Designing a minibinder for bleomycin resistance protein

This site on bleomycin resistance protein mixes charged side chains, exposed backbone and nonpolar patches. A binder must cover the nonpolar surface while compensating polar groups for the water they lose.

Target sequence: MFKMNALVPELIVSDLGQSLRFYCDVLGFKVEYDRAEDKFAFLSFGNSQIMLEQDWHTDSPWRVGPLEPPFGRGMNLSIECPDALALAGALERAGYTLRQAVEERWYRSNDQHRGQRNFLVLDPDGYLLRFAEDLGWR

Starting binder, 82 residues in two helices: KRKLTEAEREALREELAALKERWGEALEQRAVLTAQILSIEEEGPSEEADREIAALEAEIEVYREQLDELGKEIRAVREALA

Backbone model:
Amino acid sequence: MFKMNALVPELIVSDLGQSLRFYCDVLGFKVEYDRAEDKFAFLSFGNSQIMLEQDWHTDSPWRVGPLEPPFGRGMNLSIECPDALALAGALERAGYTLRQAVEERWYRSNDQHRGQRNFLVLDPDGYLLRFAEDLGWR
Amino acid sequence: KRKLTEAEREALREELAALKERWGEALEQRAVLTAQILSIEEEGPSEEADREIAALEAEIEVYREQLDELGKEIRAVREALA
């Protein structure tokens, strides 16, 4: 059995099938387990974990107000990835538009620089994702 | 943690590049299978379509596992280089 992280975001989604195509089929997230009767899936991507649930109970304590796209306004999820260019390419080939194209930045720390490549994309409900690749030092 | 020689660091950088190439290739091959599923679904349901989609989904799961393993290797190499 896999081990849950200490913090695992749960995203209410409008259509679980649509979300699973985006996260799993395009981005390569793994379904660790699901509960079809709850329209729920637990996903992982490297060391990152998220839960998706298609919420159809409007009087639940989980629902803190009306949900209208884009969902998740004011937050984002930053997710480490092995190769930002490859992942961005997979999204574009599948017909998804990036919110921000891949950018590479090098930040000085003493006599060295640390590099990162990242891009932004919205999931099908508008949740903002930042995929980040660590390029190490130079 | 032992300090790496420059030769060891270069070898790890070469390994990292190779692992990233394999990771990206697996990602692309899985996307090809996804496109095949979508094409079959556009033709409408049938018993043959259901069997073909199930086989493609099984292949996709193999690539999902491969992506996870390669991702672990990439993280390990990056940690060694840190």
């Amino acid at each position: 059995m896999f081990k849950m992280n200490a913090l695992v975001p749960e995203l209410i989604v409008s259509d679980l099938g649509q979300s699973l195509r985006f996260y799993c089929d395009v981005l390569g997230f793994k379904v660790e387990y699901d509960r079809a009767e709850d329209k729920f899936a637990f996903l992982s991507f490297g060391n990152s974990q998220i839960m998706l649930e298609q919420d159809w109970h409007t009087d639940s304590p989980w629902r803190v107000g009306p949900l209208e796209p884009p969902f998740g306004r004011g937050m984002n999820l930053s997710i480490e990835c092995p190769d930002a260019l490859a992942l961005a390419g997979a999204l574009e080939r599948a017909g998804y538009t990036l919110r921000q194209a891949v950018e590479e930045r090098w930040y000085r720390s003493n006599d060295q620089h640390r590099g990162q490549r990242n891009f932004l994309v919205l999931d099908p409900d508008g949740y903002l994702l930042r995929f980040a690749e660590d390029l190490g030092w130079r | 943690k032992r300090k790496l020689t420059e030769a060891e660091r270069e070898a790890l950088r070469e390994e990292l590049a190779a692992l990233k190439e394999r990771w990206g290739e697996a990602l692309e091959q899985r996307a090809v299978l996804t496109a095949q599923i979508l094409s079959i679904e556009e033709e409408g349901p049938s018993e043959e379509a259901d069997r073909e989609i199930a086989a493609l989904e099984a292949e996709i799961e193999v690539y999902r596992e491969q992506l996870d393993e390669l991702g672990k290797e990439i993280r390990a190499v990056r940690e060694a280089l840190a």

All structures and binding outcomes here are computed predictions, not measurements.

Initially, binder Trp23 and Leu27 on the first helix cover the region around target Leu87, while binder Arg30 and Thr34 meet target Asp25. Binder Lys20 and, from the second helix, Arg78 form salt bridges with target Glu133. Each step swaps binder residues in the current lead, the best design so far, and swaps carry forward only when the lead changes.

1. Swapping glutamate 28 to asparagine, arginine 64 to leucine and arginine 78 to asparagine decreases predicted affinity. Binder Asn28 gains a hydrogen bond to target Arg93, and Leu64 meets target Gly28. The short, neutral Asn78, however, loses the bridge to target Glu133 and backbone hydrogen bonds to Pro82 and Asp134, probably outweighing those gains.

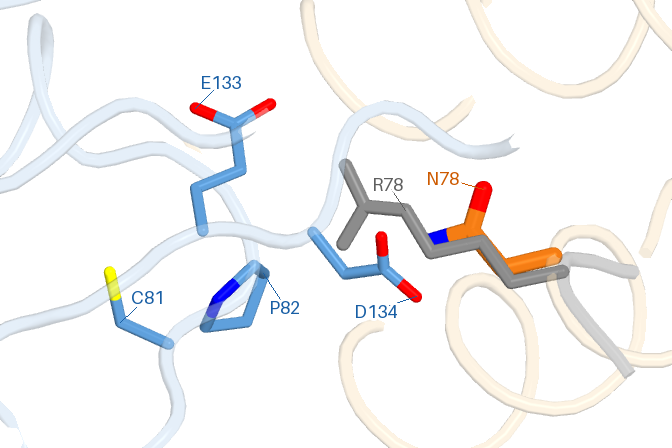
Arginine 78 (gray) to asparagine (orange), with target Pro82, Glu133 and Asp134 in blue. Dashes in these pictures mark polar contacts in a single prediction; the text follows the consensus of the predictions, so the two can differ.

2. Changing lysine 20 to arginine, glutamate 28 to alanine and isoleucine 74 to leucine is expected to hurt badly. Binder Lys20 and Ile74 normally rest on target Asp83 and Pro82, respectively. The variant cannot be placed reliably, leaving the cause unresolved.

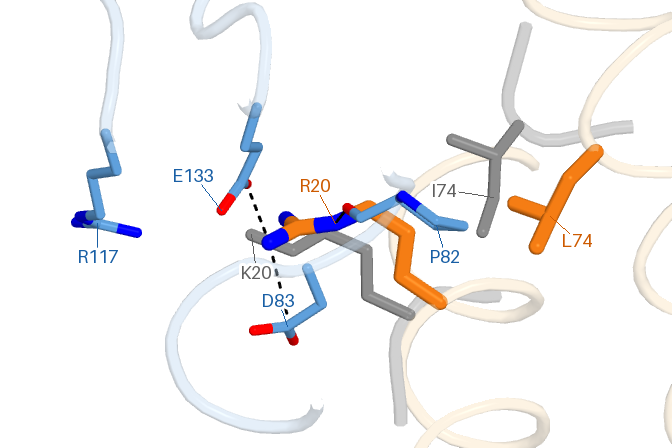
Lysine 20 to arginine and isoleucine 74 to leucine, near target Pro82, Asp83 and Glu133.

3. With lysine 20 to tyrosine and tryptophan 23 to asparagine, predicted affinity decreases sharply. No dependable binding arrangement emerges, perhaps because the binder gives up both a charge facing target Glu133 and a ring covering Pro82 and Leu87.

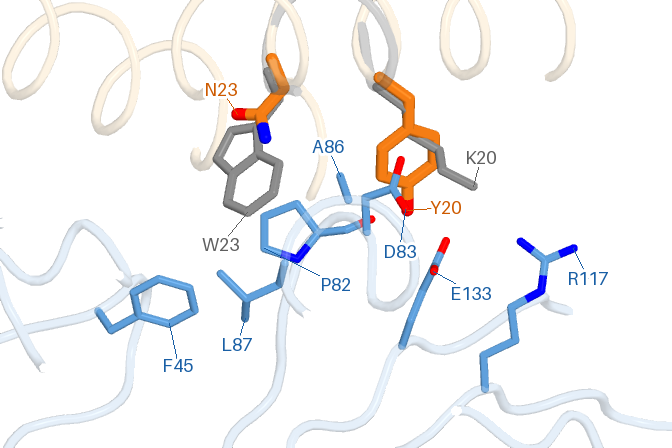
Lysine 20 to tyrosine and tryptophan 23 to asparagine, overlaid on the earlier pose near target Pro82, Leu87 and Glu133.

4. Swapping leucine 38 to valine and arginine 64 to lysine increases predicted affinity, making this the current lead. Binder position 38 has no persistent contact before or after, and Lys64 drops arginine's faint contact with target Cys24, Asp25 and Phe29. The contacts do not explain the gain.

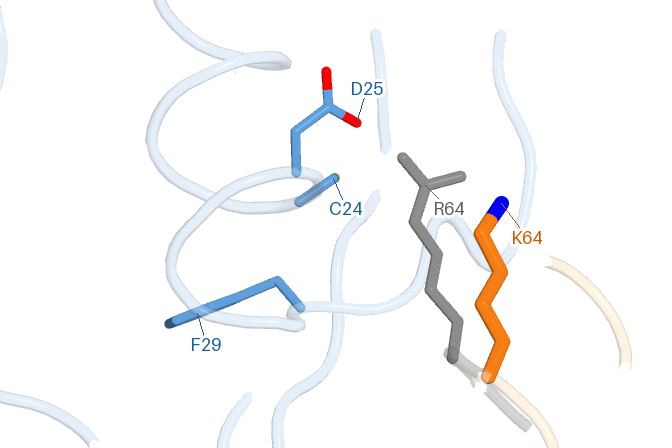
Arginine 64 to lysine, near target Cys24, Asp25 and Phe29.

5. Arginine 78 to leucine, with alanine 82 to serine, is expected to hurt greatly. Binder Leu78 lies against target Asp134, but its hydrocarbon side chain cannot replace arginine's salt bridge or hydrogen bonds, the likely cost. At the binder's tip, Ser82 loses a glancing contact with target Trp137.

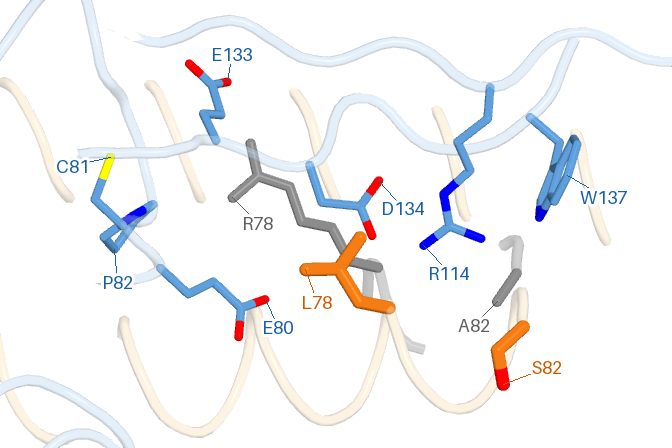
Arginine 78 to leucine and alanine 82 to serine, near target Glu133, Asp134 and Trp137.

6. Changing glutamate 28 to tyrosine and arginine 30 to histidine leaves predicted affinity about level, and the lead stands. Binder Tyr28 settles against target Arg93, while His30 trades a salt bridge with target Asp25 for packing and a bond to its backbone. Gains and losses may cancel.

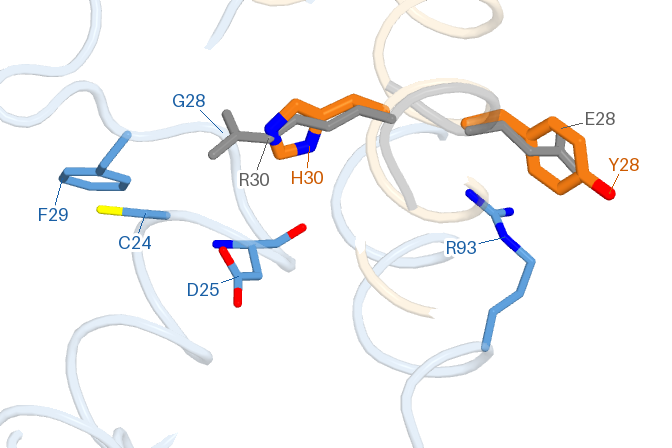
Arginine 30 to histidine and glutamate 28 to tyrosine, near target Asp25 and Arg93.

7. After threonine 34 to valine and arginine 75 to tyrosine, predicted affinity decreases. Binder Val34 still touches target Asp25, and position 75 moves from target Gly46 onto Glu80, Cys81 and Pro82. That added contact may not repay losses elsewhere: binder Trp23 leaves target Phe45, and binder Arg30 loses its salt bridge.

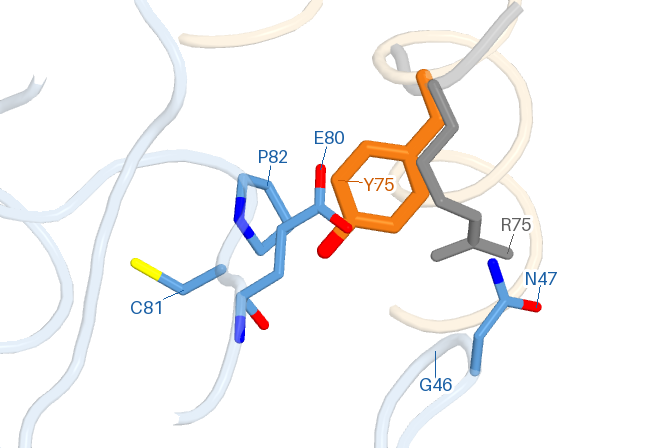
Arginine 75 to tyrosine, near target Gly46, Glu80 and Pro82.

8. Together, tryptophan 23 to tyrosine, valine 38 to tyrosine and arginine 75 to alanine are expected to hurt. Binder Tyr38 reaches target Arg21 and hydrogen bonds to Asp25, but the smaller Tyr23 and Ala75 lose target Phe45 and Gly46, respectively. Uncovering that loop may contribute.

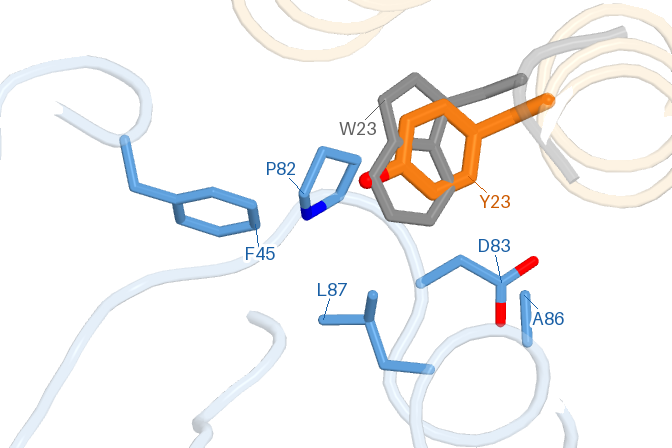
Tryptophan 23 to tyrosine, near target Phe45, Pro82 and Ala86.

9. Swapping lysine 20 to arginine and arginine 75 to phenylalanine decreases predicted affinity steeply. Binder Arg20 bridges to target Asp83 as well as Glu133, and Phe75 extends from target Gly46 to Pro82. Although binder Trp23 loses target Ala86, these mostly richer contacts do not explain such a drop.

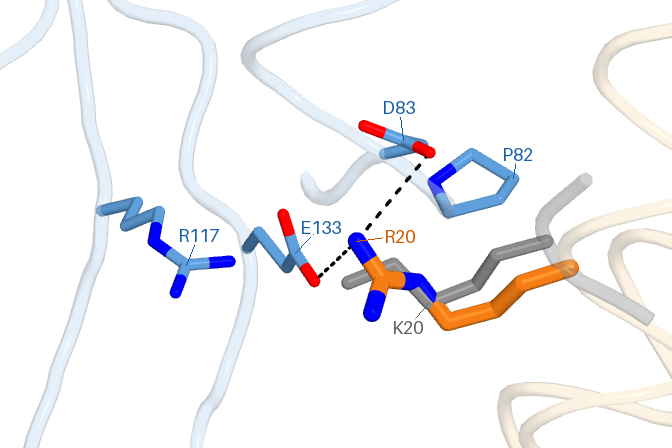
Lysine 20 to arginine, near target Asp83, Arg117 and Glu133.

10. Glycine 24 to proline, arginine 30 to threonine and arginine 78 to lysine jointly decrease predicted affinity. Binder Thr30 only grazes target Asp25, and Lys78 keeps the bond to target Asp134 but loses Pro82 and Glu133, suggesting that charge alone cannot replace arginine's branched head. Binder Pro24 adds little contact and may strain the helix.

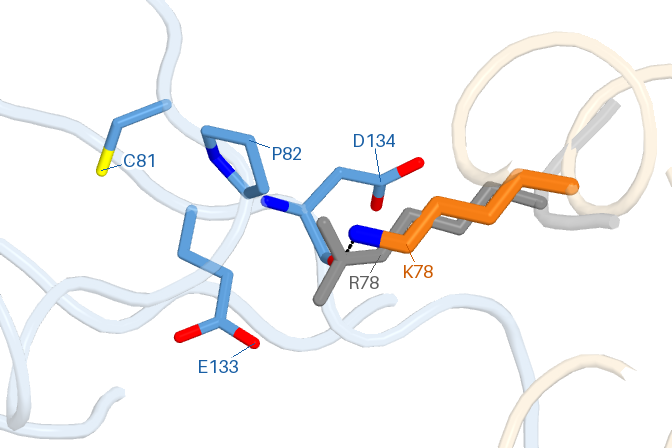
Arginine 78 to lysine, near target Pro82, Glu133 and Asp134.

11. Changing lysine 20 to asparagine and arginine 75 to lysine is expected to hurt severely. Binder Asn20 touches target Pro82 instead of Asp83 and Glu133, while Lys75 merely skims target Gly46 and Asn47. Removing a positive charge beside the acids is a plausible cause.

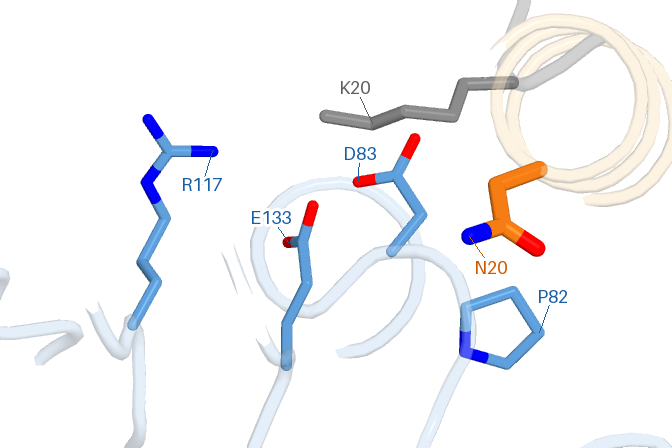
Lysine 20 to asparagine, near target Pro82, Asp83 and Glu133.

12. With arginine 30 to methionine, lysine 64 to arginine and glutamate 69 to threonine, predicted affinity increases, and all three enter the current lead. Binder Met30 replaces polar bonds with packing against target Asp25, the restored Arg64 reaches target Gly28, Phe29 and Lys30, and position 69 remains out of contact. Binder Glu41 also gains a bridge to target Arg21. Broader coverage may explain the gain, though no swap is isolated.

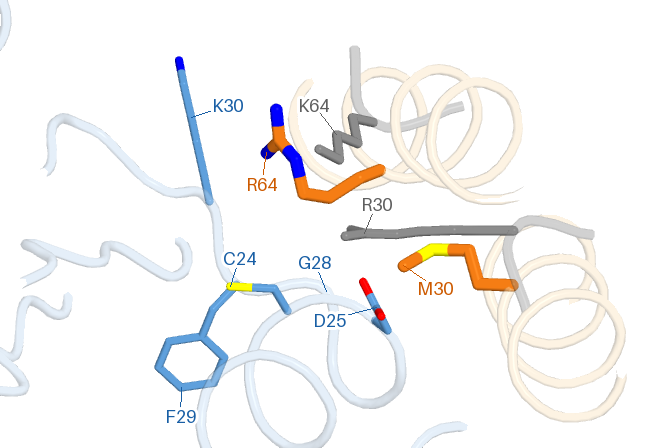
Arginine 30 to methionine and lysine 64 to arginine, near target Asp25, Gly28 and Lys30.

13. Tryptophan 23 to phenylalanine, with alanine 31 to valine, is expected to help, and both carry forward. Binder Phe23 keeps target Pro82, Asp83 and Leu87 while releasing Ala86. Where alanine met only target Arg93, Val31 also reaches target Ala90 and Ala94. The pair may seat the helices better, since binder Arg64 now bridges to target Asp25.

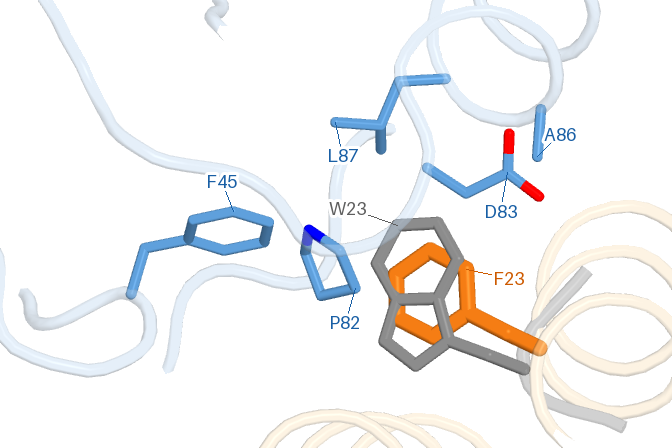
Tryptophan 23 to phenylalanine, near target Pro82, Asp83 and Leu87.

14. Swapping valine 38 to proline and glutamate 41 to valine decreases predicted affinity. Target Arg21 loses both its packing against binder Val38 and its salt bridge with binder Glu41. Proline may also disturb the first helix.

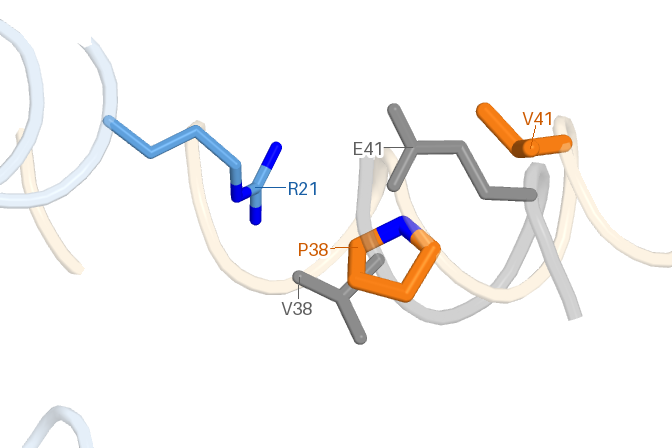
Valine 38 to proline and glutamate 41 to valine, near target Arg21.

15. Leucine 27 to methionine, methionine 30 to proline and arginine 75 to proline bring a large decrease in predicted affinity. Binder Met27 keeps target Leu87 but loses Ala86 and Ala90. Binder Pro30 and Val31 lose their packing, although Pro75 meets target Glu80. Proline lacks the backbone hydrogen that helices rely on, so both helices may distort.

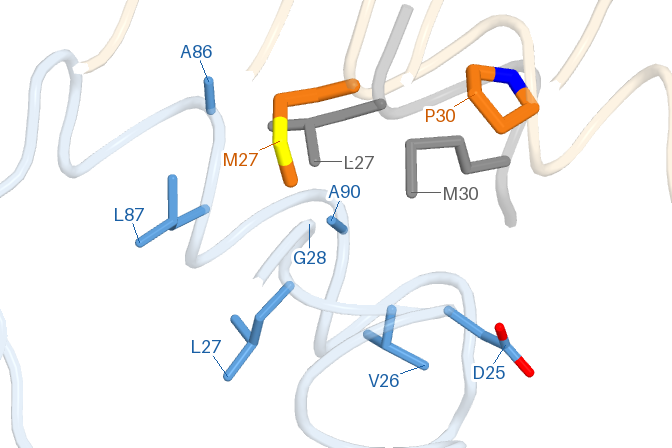
Leucine 27 to methionine and methionine 30 to proline, near target Asp25, Leu87 and Ala90.

16. Changing threonine 34 to asparagine and valine 38 to aspartate is expected to hurt. Binder Asn34 keeps the backbone bond to target Asp25, and Asp38 gains a salt bridge with target Arg21, but neither retains the packing against that arginine. The new ion pair may not repay the lost packing.

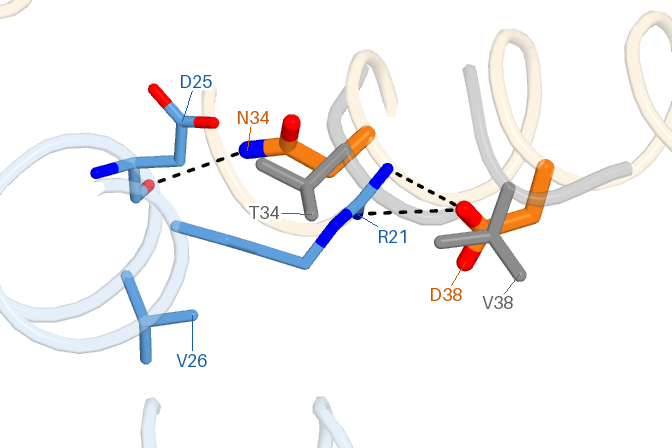
Threonine 34 to asparagine and valine 38 to aspartate, near target Arg21 and Asp25.

17. After glycine 71 to lysine, arginine 75 to glutamine and arginine 78 to proline, predicted affinity decreases. Binder Lys71 gains contacts with target Gly28, Phe45 and Pro82, while position 75 stays peripheral. Binder Pro78 loses arginine's whole network, probably the greater effect.

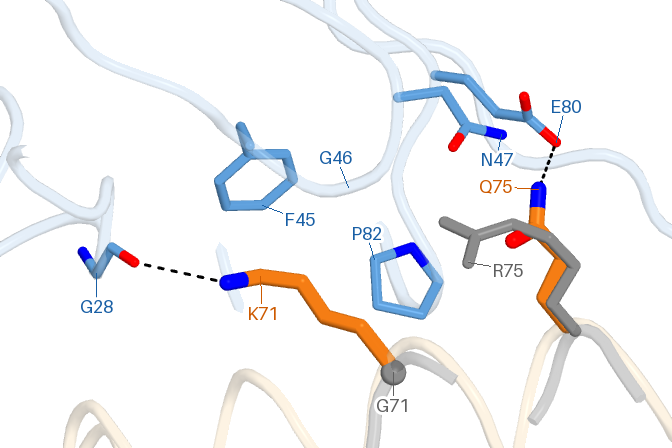
Glycine 71 to lysine and arginine 75 to glutamine, near target Gly28, Phe45, Glu80 and Pro82.

18. Phenylalanine 23 to leucine, with glutamate 41 to valine, is expected to hurt. Binder Leu23 holds target Pro82 but loses Asp83 and Leu87, and neutral Val41 cannot bridge to target Arg21. Either loss could be responsible.

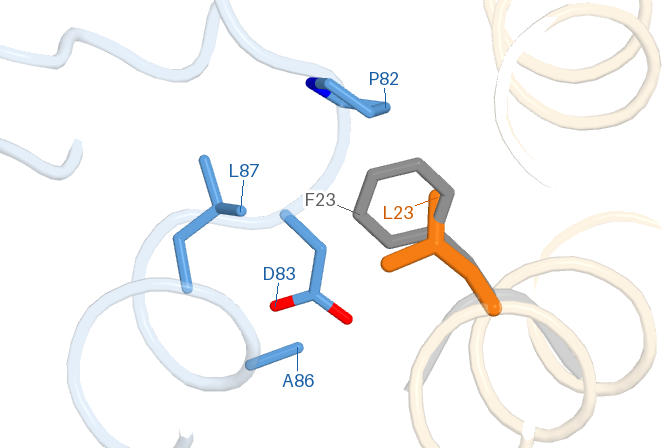
Phenylalanine 23 to leucine, near target Pro82, Asp83 and Leu87.

19. Swapping lysine 20 to isoleucine and isoleucine 74 to lysine greatly decreases predicted affinity. The variant has no trustworthy placement. The exchange probably mismatches both sites, putting hydrocarbon beside target Glu133 and a charge against nonpolar Pro82.

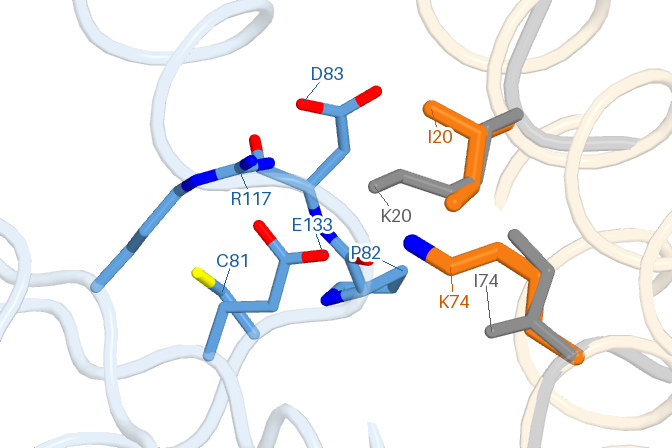
Lysine 20 to isoleucine and isoleucine 74 to lysine, overlaid on the earlier pose near target Pro82 and Glu133.

The best design comes from step 13 and differs from the start at Phe23, Met30, Val31, Val38 and Thr69. Its interface is confidently modelled, and it is predicted to bind far better than the starting binder.

Final sequence: KRKLTEAEREALREELAALKERFGEALEQMVVLTAQIVSIEEEGPSEEADREIAALEAEIEVYREQLDTLGKEIRAVREALA

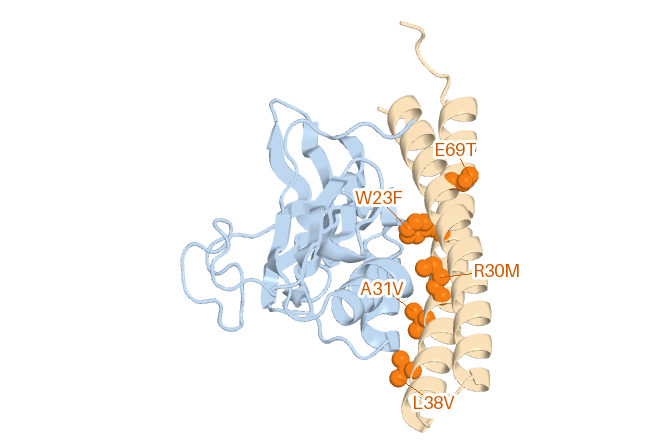
The final complex, with the target pale blue, the binder pale orange and changed side chains as orange spheres.

The predictions favor a nonpolar centre on the binder: Phe23 and Ile74 over target Pro82, with Leu27 and Val31 along the target helix from Ala86 to Ala94. Beside target Glu133, they favor binder Lys20 and Arg78 specifically. Every variant replacing either fares worse, even with charge preserved, though each includes other swaps.

Around target Arg21 and Asp25, the favored arrangement combines packing from binder Met30, Thr34, Val38 and Ile60 with complementary charges from Glu41 and Arg64, while binder Asp68 pairs with target Lys30. The predictions argue against prolines within the helices, losing the aromatic ring at binder position 23, and giving up established interactions merely to add contacts elsewhere.